The target is a bacterial DUF2007 domain-containing protein.

Target sequence: MPFCPQCRYEYQAGLRRCPDCDIELVDELSPEAQLPPSGPLVTVYIAQDMLEANVVKTFLEEAQIEAFIGYDMGSAYPIGPVEVRVAETHAEEARELIAGFLQAEP

Starting binder sequence: DELDELIELIKRLIEETKSPRIRRILRAILRNVEEDKSYYEELGAEEELREFARSALRNIRRVMALANQ

All structures and all effects of sequence changes described here come from computer predictions, not from measurements.

## Mutant 1

With alanine in place of Pro20 and glutamate in place of Arg24, the binder ranks lower than the starting design, which is the first baseline. Pro20 rests against the target's Asp20, and Arg24 forms a salt bridge with the target's Glu62. The mutant has no reliable placement, but facing one acidic side chain with another plausibly creates repulsion.

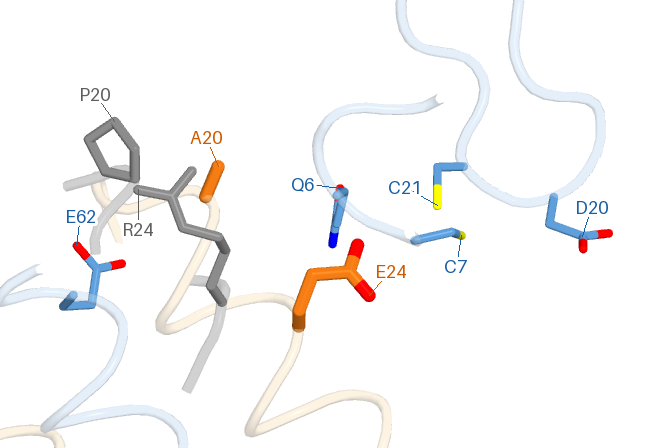
The swaps at binder positions 20 and 24 near the target's Asp20 and Glu62, with old side chains gray, new ones orange and target residues blue. Dashes in these pictures mark polar contacts in a single prediction; a bond that most other predictions lack is treated as absent in the text.

## Mutant 2

Methionine in place of Arg21 and leucine in place of Ile25, both in the binder's second helix, improve the modelled interface. Leu25 keeps isoleucine's contacts with the target's Thr58 and Phe59 and adds Val55, so its shape may suit this largely nonpolar patch better. Met21 retains the target's Glu62 but loses Phe59. Neither swap can be credited alone, and the pair becomes the baseline.

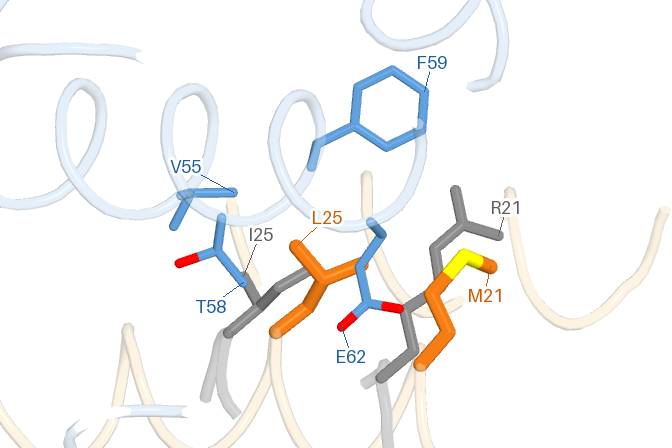
Binder Met21 and Leu25 with the target's Val55, Thr58, Phe59 and Glu62.

## Mutant 3

Glutamine in place of both Glu35 and Arg58 leaves the ranking essentially unchanged. Binder position 35 has no stable contact either way. In the third helix, Arg58's hydrogen bond to the target's Gln48 gives way to glancing contacts with Gln48 and Glu105, suggesting that the bond is dispensable. The baseline stays.

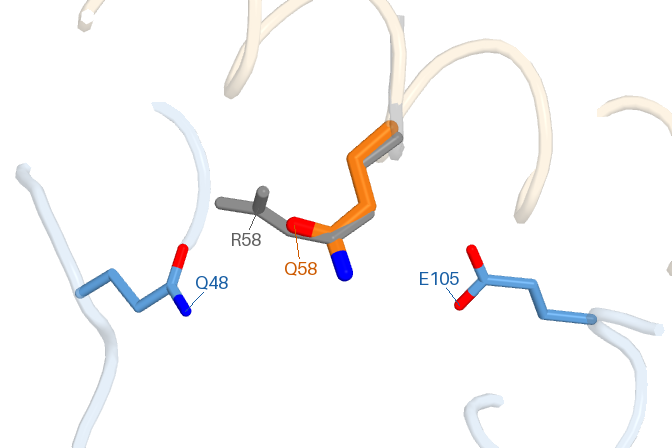
Glutamine in place of binder Arg58, near the target's Gln48 and Glu105.

## Mutant 4

Glutamine in place of both Arg24 and Ile29 is predicted to impair binding severely. In the baseline, Arg24 pairs with the target's Glu62 and hydrogen-bonds to its Asp20 backbone, while Ile29 lies against its Leu51 and Val55. No dependable pose emerges. Losing a charge pair and putting a polar amide on a hydrophobic surface could each contribute.

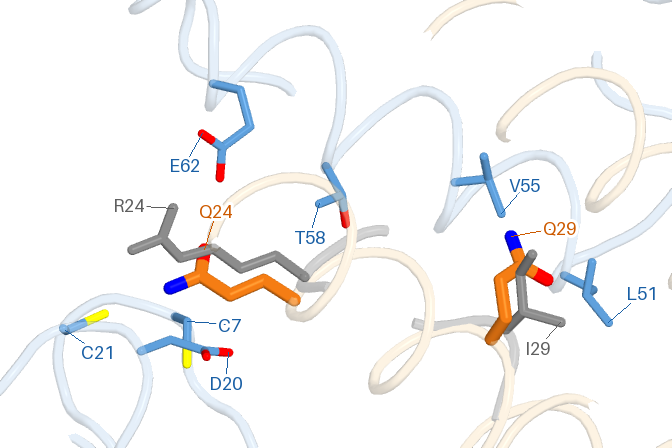
Binder Gln24 and Gln29 overlaid on the baseline pose, near the target's Asp20, Leu51, Val55 and Glu62.

## Mutant 5

With tyrosine in place of Arg31 and glutamate in place of Arg62, the modelled interface deteriorates sharply. Arg31 only grazes the target's Arg8, whereas Arg62 forms salt bridges with the target's Glu52 and Glu105 and lies along Phe101 and Leu102. The mutant's position is uncertain, but charge reversal between two glutamates is the likelier cause.

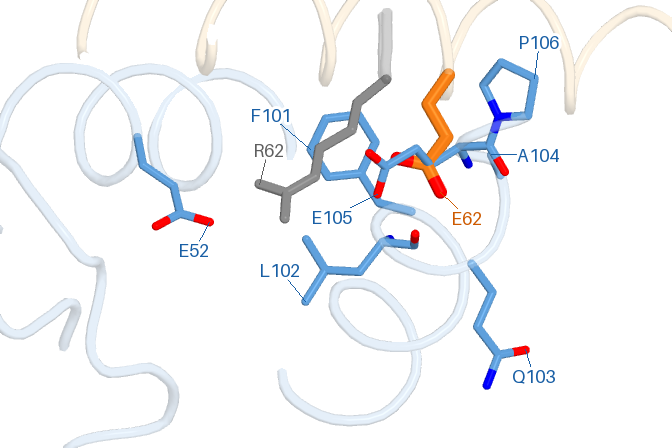
Glutamate in place of binder Arg62, overlaid on the baseline pose near the target's Glu52, Phe101, Leu102 and Glu105.

## Mutant 6

A binder with glutamate in place of Met21 and threonine in place of Asn32 ranks about level with the baseline. Glu21 still touches the target's Glu62, despite their like charges. Thr32 preserves asparagine's contact with the target's Leu51 and its hydrogen bond to Asn54, so a small polar substitute appears adequate. Neither swap is kept.

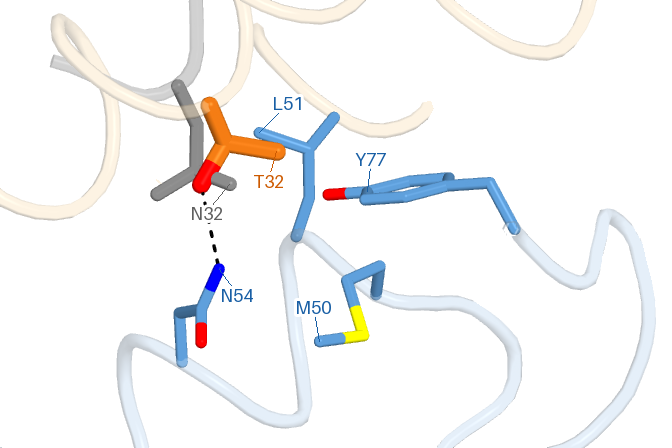
Threonine in place of binder Asn32, beside the target's Leu51 and Asn54.

## Mutant 7

Glutamine in place of Glu35, with arginine in place of Leu66, is predicted to make the binder attach far more weakly. No reliable complex results. Gln35 was tolerated in mutant 3, which points to position 66. Leucine there nestles against the target's Phe59 and Phe101, an aromatic patch that probably accommodates a charged side chain poorly.

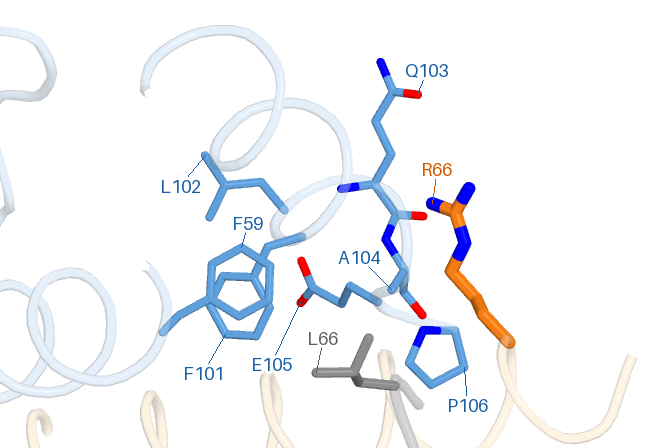
Arginine in place of binder Leu66, overlaid on the baseline pose near the target's Phe59 and Phe101.

## Mutant 8

Valine in place of both Phe52 and Arg62 ranks far lower. The mutant cannot be placed with confidence, so only the old contacts offer clues. Phe52 covers the target's Leu51, and Arg62 reaches the target's Glu52, Phe101, Leu102 and Glu105. Valine is probably too short for these roles and cannot form salt bridges.

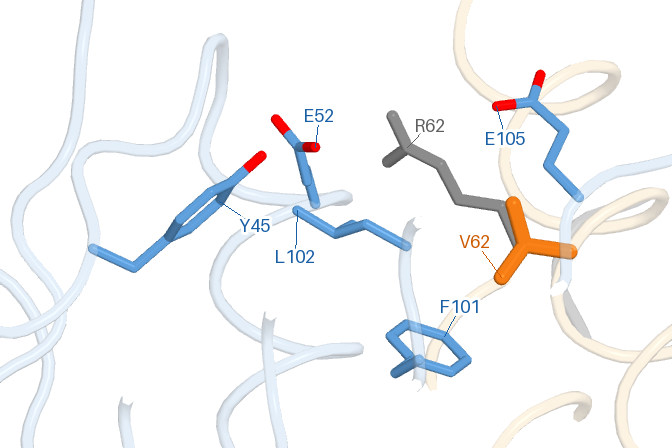
Valine in place of binder Arg62, overlaid on the baseline pose near the target's Glu52, Phe101, Leu102 and Glu105.

## Mutant 9

Valine in place of Ala28 and arginine in place of Ser55 are predicted to improve binding. Where alanine only brushed the target's Asn54 and Thr58, Val28 sits against both and against Val55. Arg55 replaces serine's hydrogen bond to the target's Asp49 with a salt bridge and also contacts Gln48. Fuller packing and charge pairing may both help, and the two swaps enter the baseline.

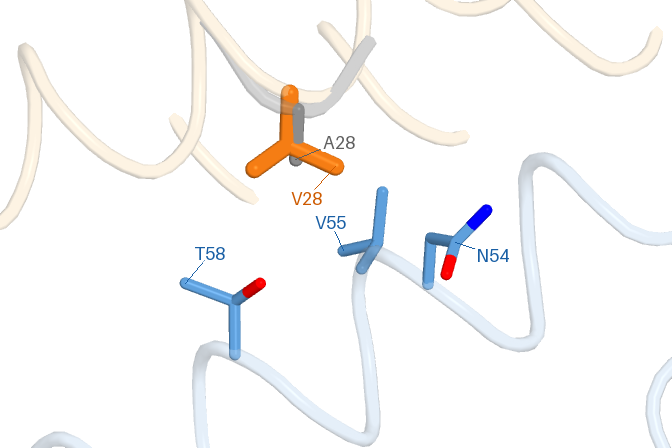
Valine in place of binder Ala28, with the target's Asn54, Val55 and Thr58.

## Mutant 10

The modelled interface deteriorates greatly with aspartate in place of Phe52 and proline in place of Arg61. No convincing pose remains. Aspartate puts a charge where a ring covered the target's Leu51. Arg61 makes only marginal contact with the target's Glu105, but proline could distort the third helix just before the binder's Arg62.

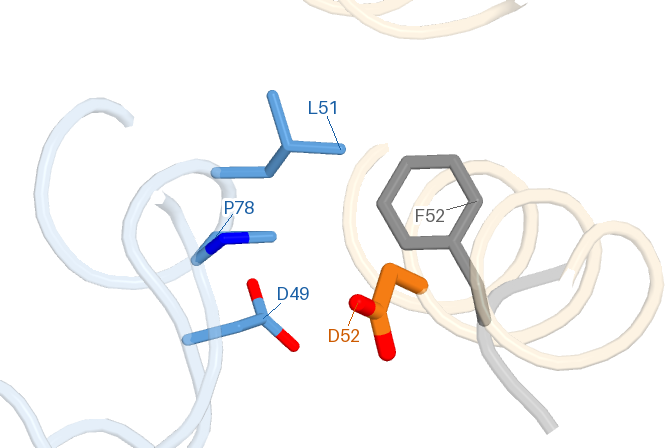
Aspartate in place of binder Phe52, with the target's Asp49, Leu51 and Pro78.

## Mutant 11

Aspartate in place of Lys18 and glycine in place of Asn32 make little difference to predicted binding. Binder position 18 lies in a loop without lasting target contact. Gly32 loses the hydrogen bond to the target's Asn54 and scarcely reaches Leu51, suggesting that asparagine's interactions are not essential. The baseline is retained.

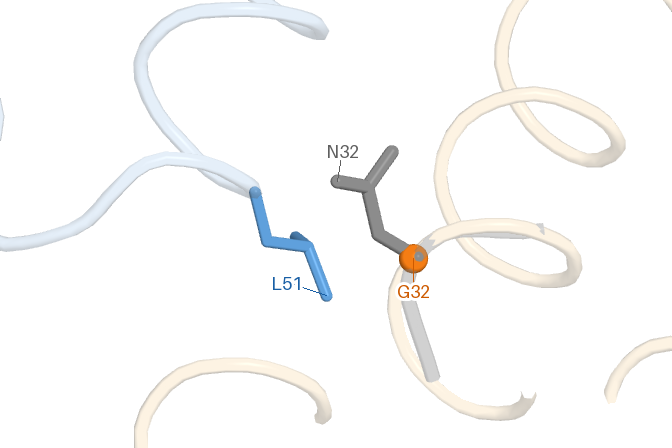
Glycine in place of binder Asn32 near the target's Leu51, with the old binder overlaid on the new pose.

## Mutant 12

Leucine in place of Asn32, with glutamate in place of Arg58, ranks lower. Leu32 contacts the target's Leu51 and Asn54 without a hydrogen bond, and Glu58 loses the target's Gln48. Both bonds seemed dispensable earlier, so leucine's bulk or the charge reversal may matter more. The binder's Val28 also loses the target's Val55, and its Val63 loses the target's Phe101.

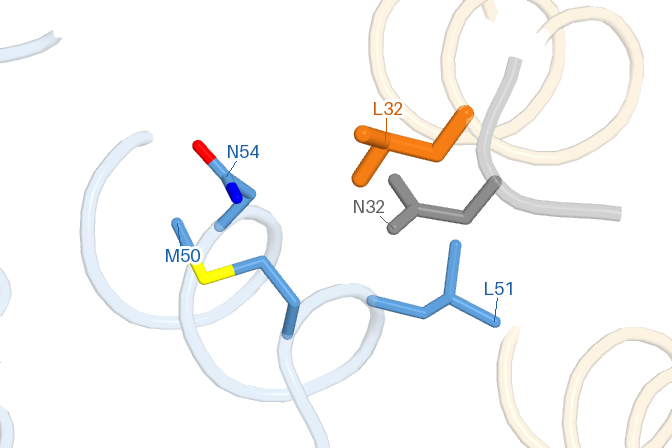
Leucine in place of binder Asn32, with the target's Met50, Leu51 and Asn54.

## Mutant 13

Tyrosine in place of Met21 and phenylalanine in place of Ala56 are predicted to weaken binding greatly. Met21 lies against the target's Glu62, and Ala56 just reaches the target's Leu51. Either ring might crowd the interface or disturb the binder's own helices, but without a trustworthy pose the cause is unresolved.

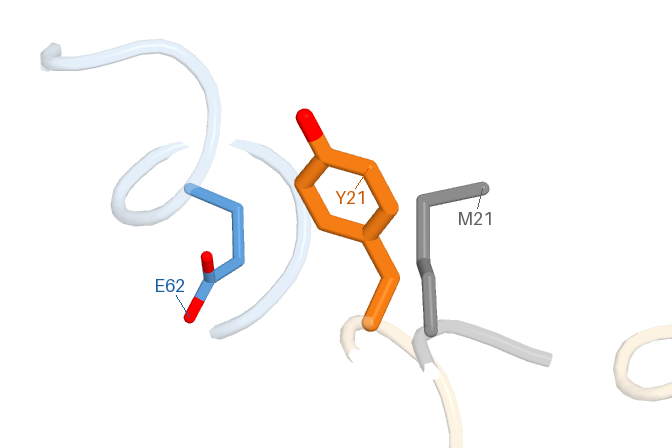
Tyrosine in place of binder Met21, with the target's Glu62.

## Mutant 14

Given arginine in place of Tyr40 and lysine in place of Arg62, the binder is predicted to bind more weakly. Position 40 has no persistent target contact in either form. Lys62 touches the target's Phe101 and Glu105 but loses Leu102 and both salt bridges. Positive charge alone seems insufficient, perhaps because lysine lacks arginine's reach and broad hydrogen-bonding tip.

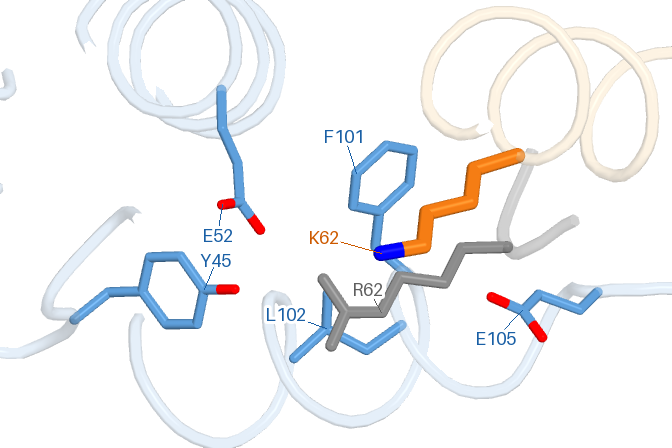
Lysine in place of binder Arg62, near the target's Glu52, Phe101, Leu102 and Glu105.

## Mutant 15

Tryptophan in place of Asn59 and phenylalanine in place of Arg62 impair predicted binding. Trp59 adds the target's Val55 and Leu102 to asparagine's contacts with Leu51 and Glu52. Phe62 touches the target's Phe101 and Glu105 but forms no salt bridges, and the binder's Leu25 and Val28 each lose a hydrophobic partner. The extra bulk apparently fails to compensate.

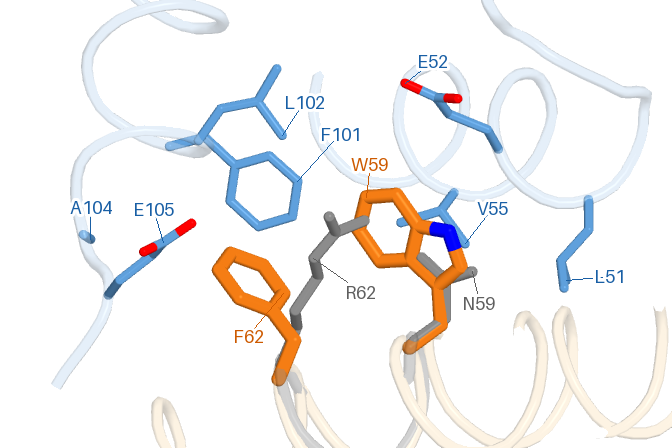
Binder Trp59 and Phe62 near the target's Leu51, Glu52, Val55 and Phe101, with the old binder overlaid on the new pose.

## Mutant 16

The ranking holds roughly steady with serine in place of Ala45 and leucine in place of Asn59. Binder position 45 is a loop residue with no regular target contact. Leu59 keeps the target's Leu51 and Glu52 and gains Val55, while the binder's Arg62 loses its salt bridge to that glutamate. Gain and loss may cancel, and the baseline stands.

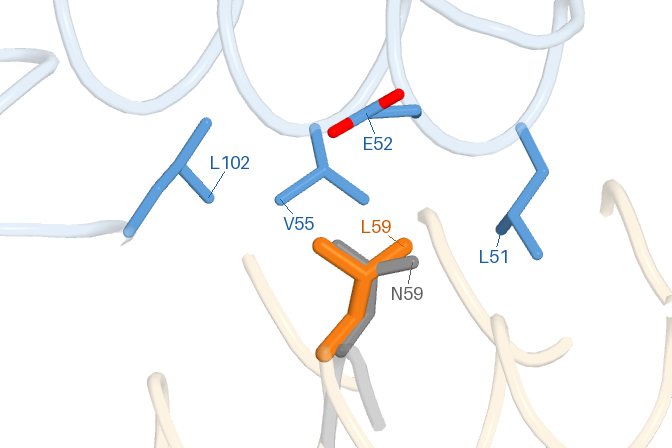
Leucine in place of binder Asn59, with the target's Leu51, Glu52, Val55 and Leu102.

## Mutant 17

Leucine in place of Asn32, now with isoleucine in place of Val63, ranks much lower. Leu32 again gives up the hydrogen bond to the target's Asn54, and the binder's Val28 again loses the target's Val55, hinting that leucine disturbs nearby packing. Ile63 contacts the target's Phe101 just as valine does. These changes do not clearly explain so large a drop.

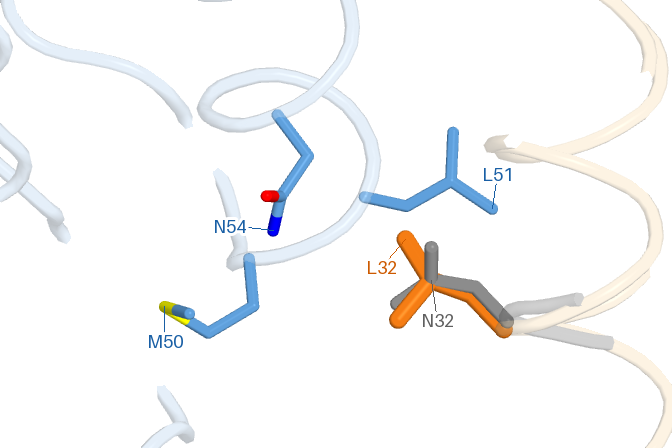
Leucine in place of binder Asn32 near the target's Met50, Leu51 and Asn54, with the old binder overlaid on the new pose.

## Mutant 18

With histidine in place of Met21 and isoleucine in place of Val28, the modelled interface deteriorates. The binder shifts: His21 touches the target's Thr58 as well as Glu62, but Ile28 retains only Asn54, losing Val55 and Thr58. The binder's Arg24 also loses its salt bridge to the target's Glu62. Isoleucine may be too large here, although histidine could also drive the shift.

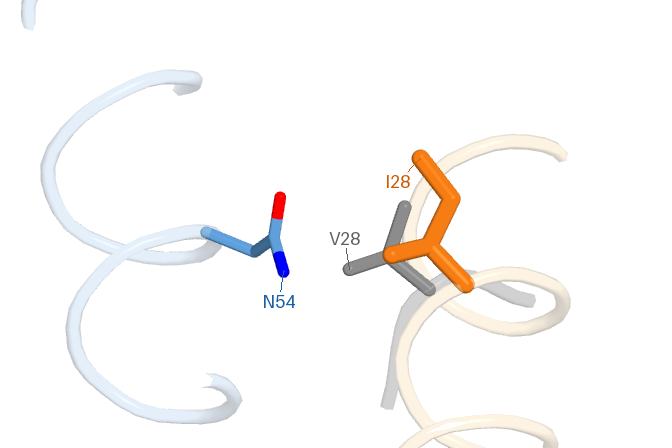
Isoleucine in place of binder Val28 near the target's Asn54, with the old binder overlaid on the new pose.

## Mutant 19

Alanine in place of Ile22 and tyrosine in place of Phe52 yield a binder predicted to bind more tightly. Position 22 makes no stable target contact, and Tyr52 covers the target's Leu51 as phenylalanine did. The new contacts arise elsewhere: binder Met21 reaches the target's Phe59, Leu66 its Ala104, and Arg62 hydrogen-bonds to its Glu105 backbone. A subtle resettling may be responsible, and both swaps are kept.

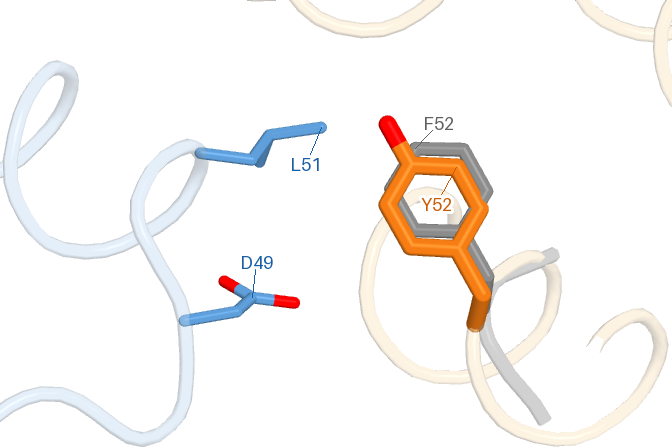
Tyrosine in place of binder Phe52, with the target's Asp49 and Leu51.

## What the predictions favor

Mutant 19 is the best design overall and ranks far above the start, with a confidently modelled interface. It carries Met21, Ala22, Leu25, Val28, Tyr52 and Arg55.

Final binder sequence: DELDELIELIKRLIEETKSPMARRLLRVILRNVEEDKSYYEELGAEEELREYARRALRNIRRVMALANQ

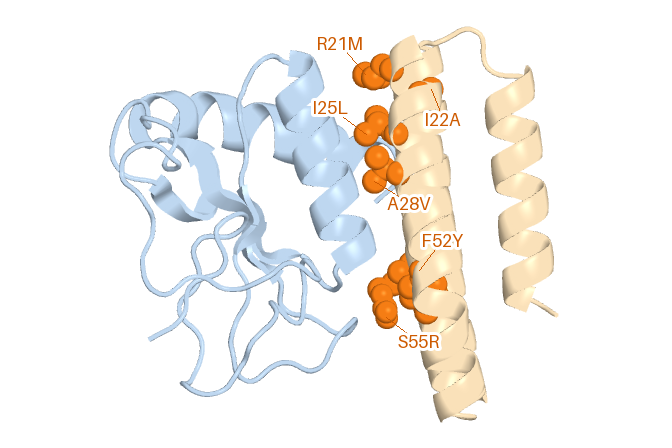
The whole final complex, with the target pale blue, the binder pale orange and side chains that differ from the start as orange spheres.

The predictions favor a closely fitted hydrophobic centre on the binder's second and third helices. Binder Leu25, Val28 and Ile29 cover the target's Leu51, Val55, Thr58 and Phe59 between them. An aromatic ring at binder position 52 suits the target's Leu51, and leucine at 66 suits its Phe59 and Phe101.

Around this centre, they favor arginines facing acidic target residues: binder Arg24 with Glu61 and Glu62, Arg55 with Asp49, and Arg62 with Glu52 and the stretch from Phe101 to Glu105. Every mutant replacing Arg24 or Arg62 ranks lower, even with lysine at 62. Binder position 32 tolerates asparagine, threonine or glycine, and position 59 asparagine or leucine.

Because swaps come in pairs, individual assignments remain inferences. The predictions argue against acidic residues at binder positions 24 and 62, polar or charged replacements at 29 and 66, small side chains at 52, and proline within the third helix. They also discourage leucine at 32, anything larger than valine at 28 or 63, and added rings at 21 or 56.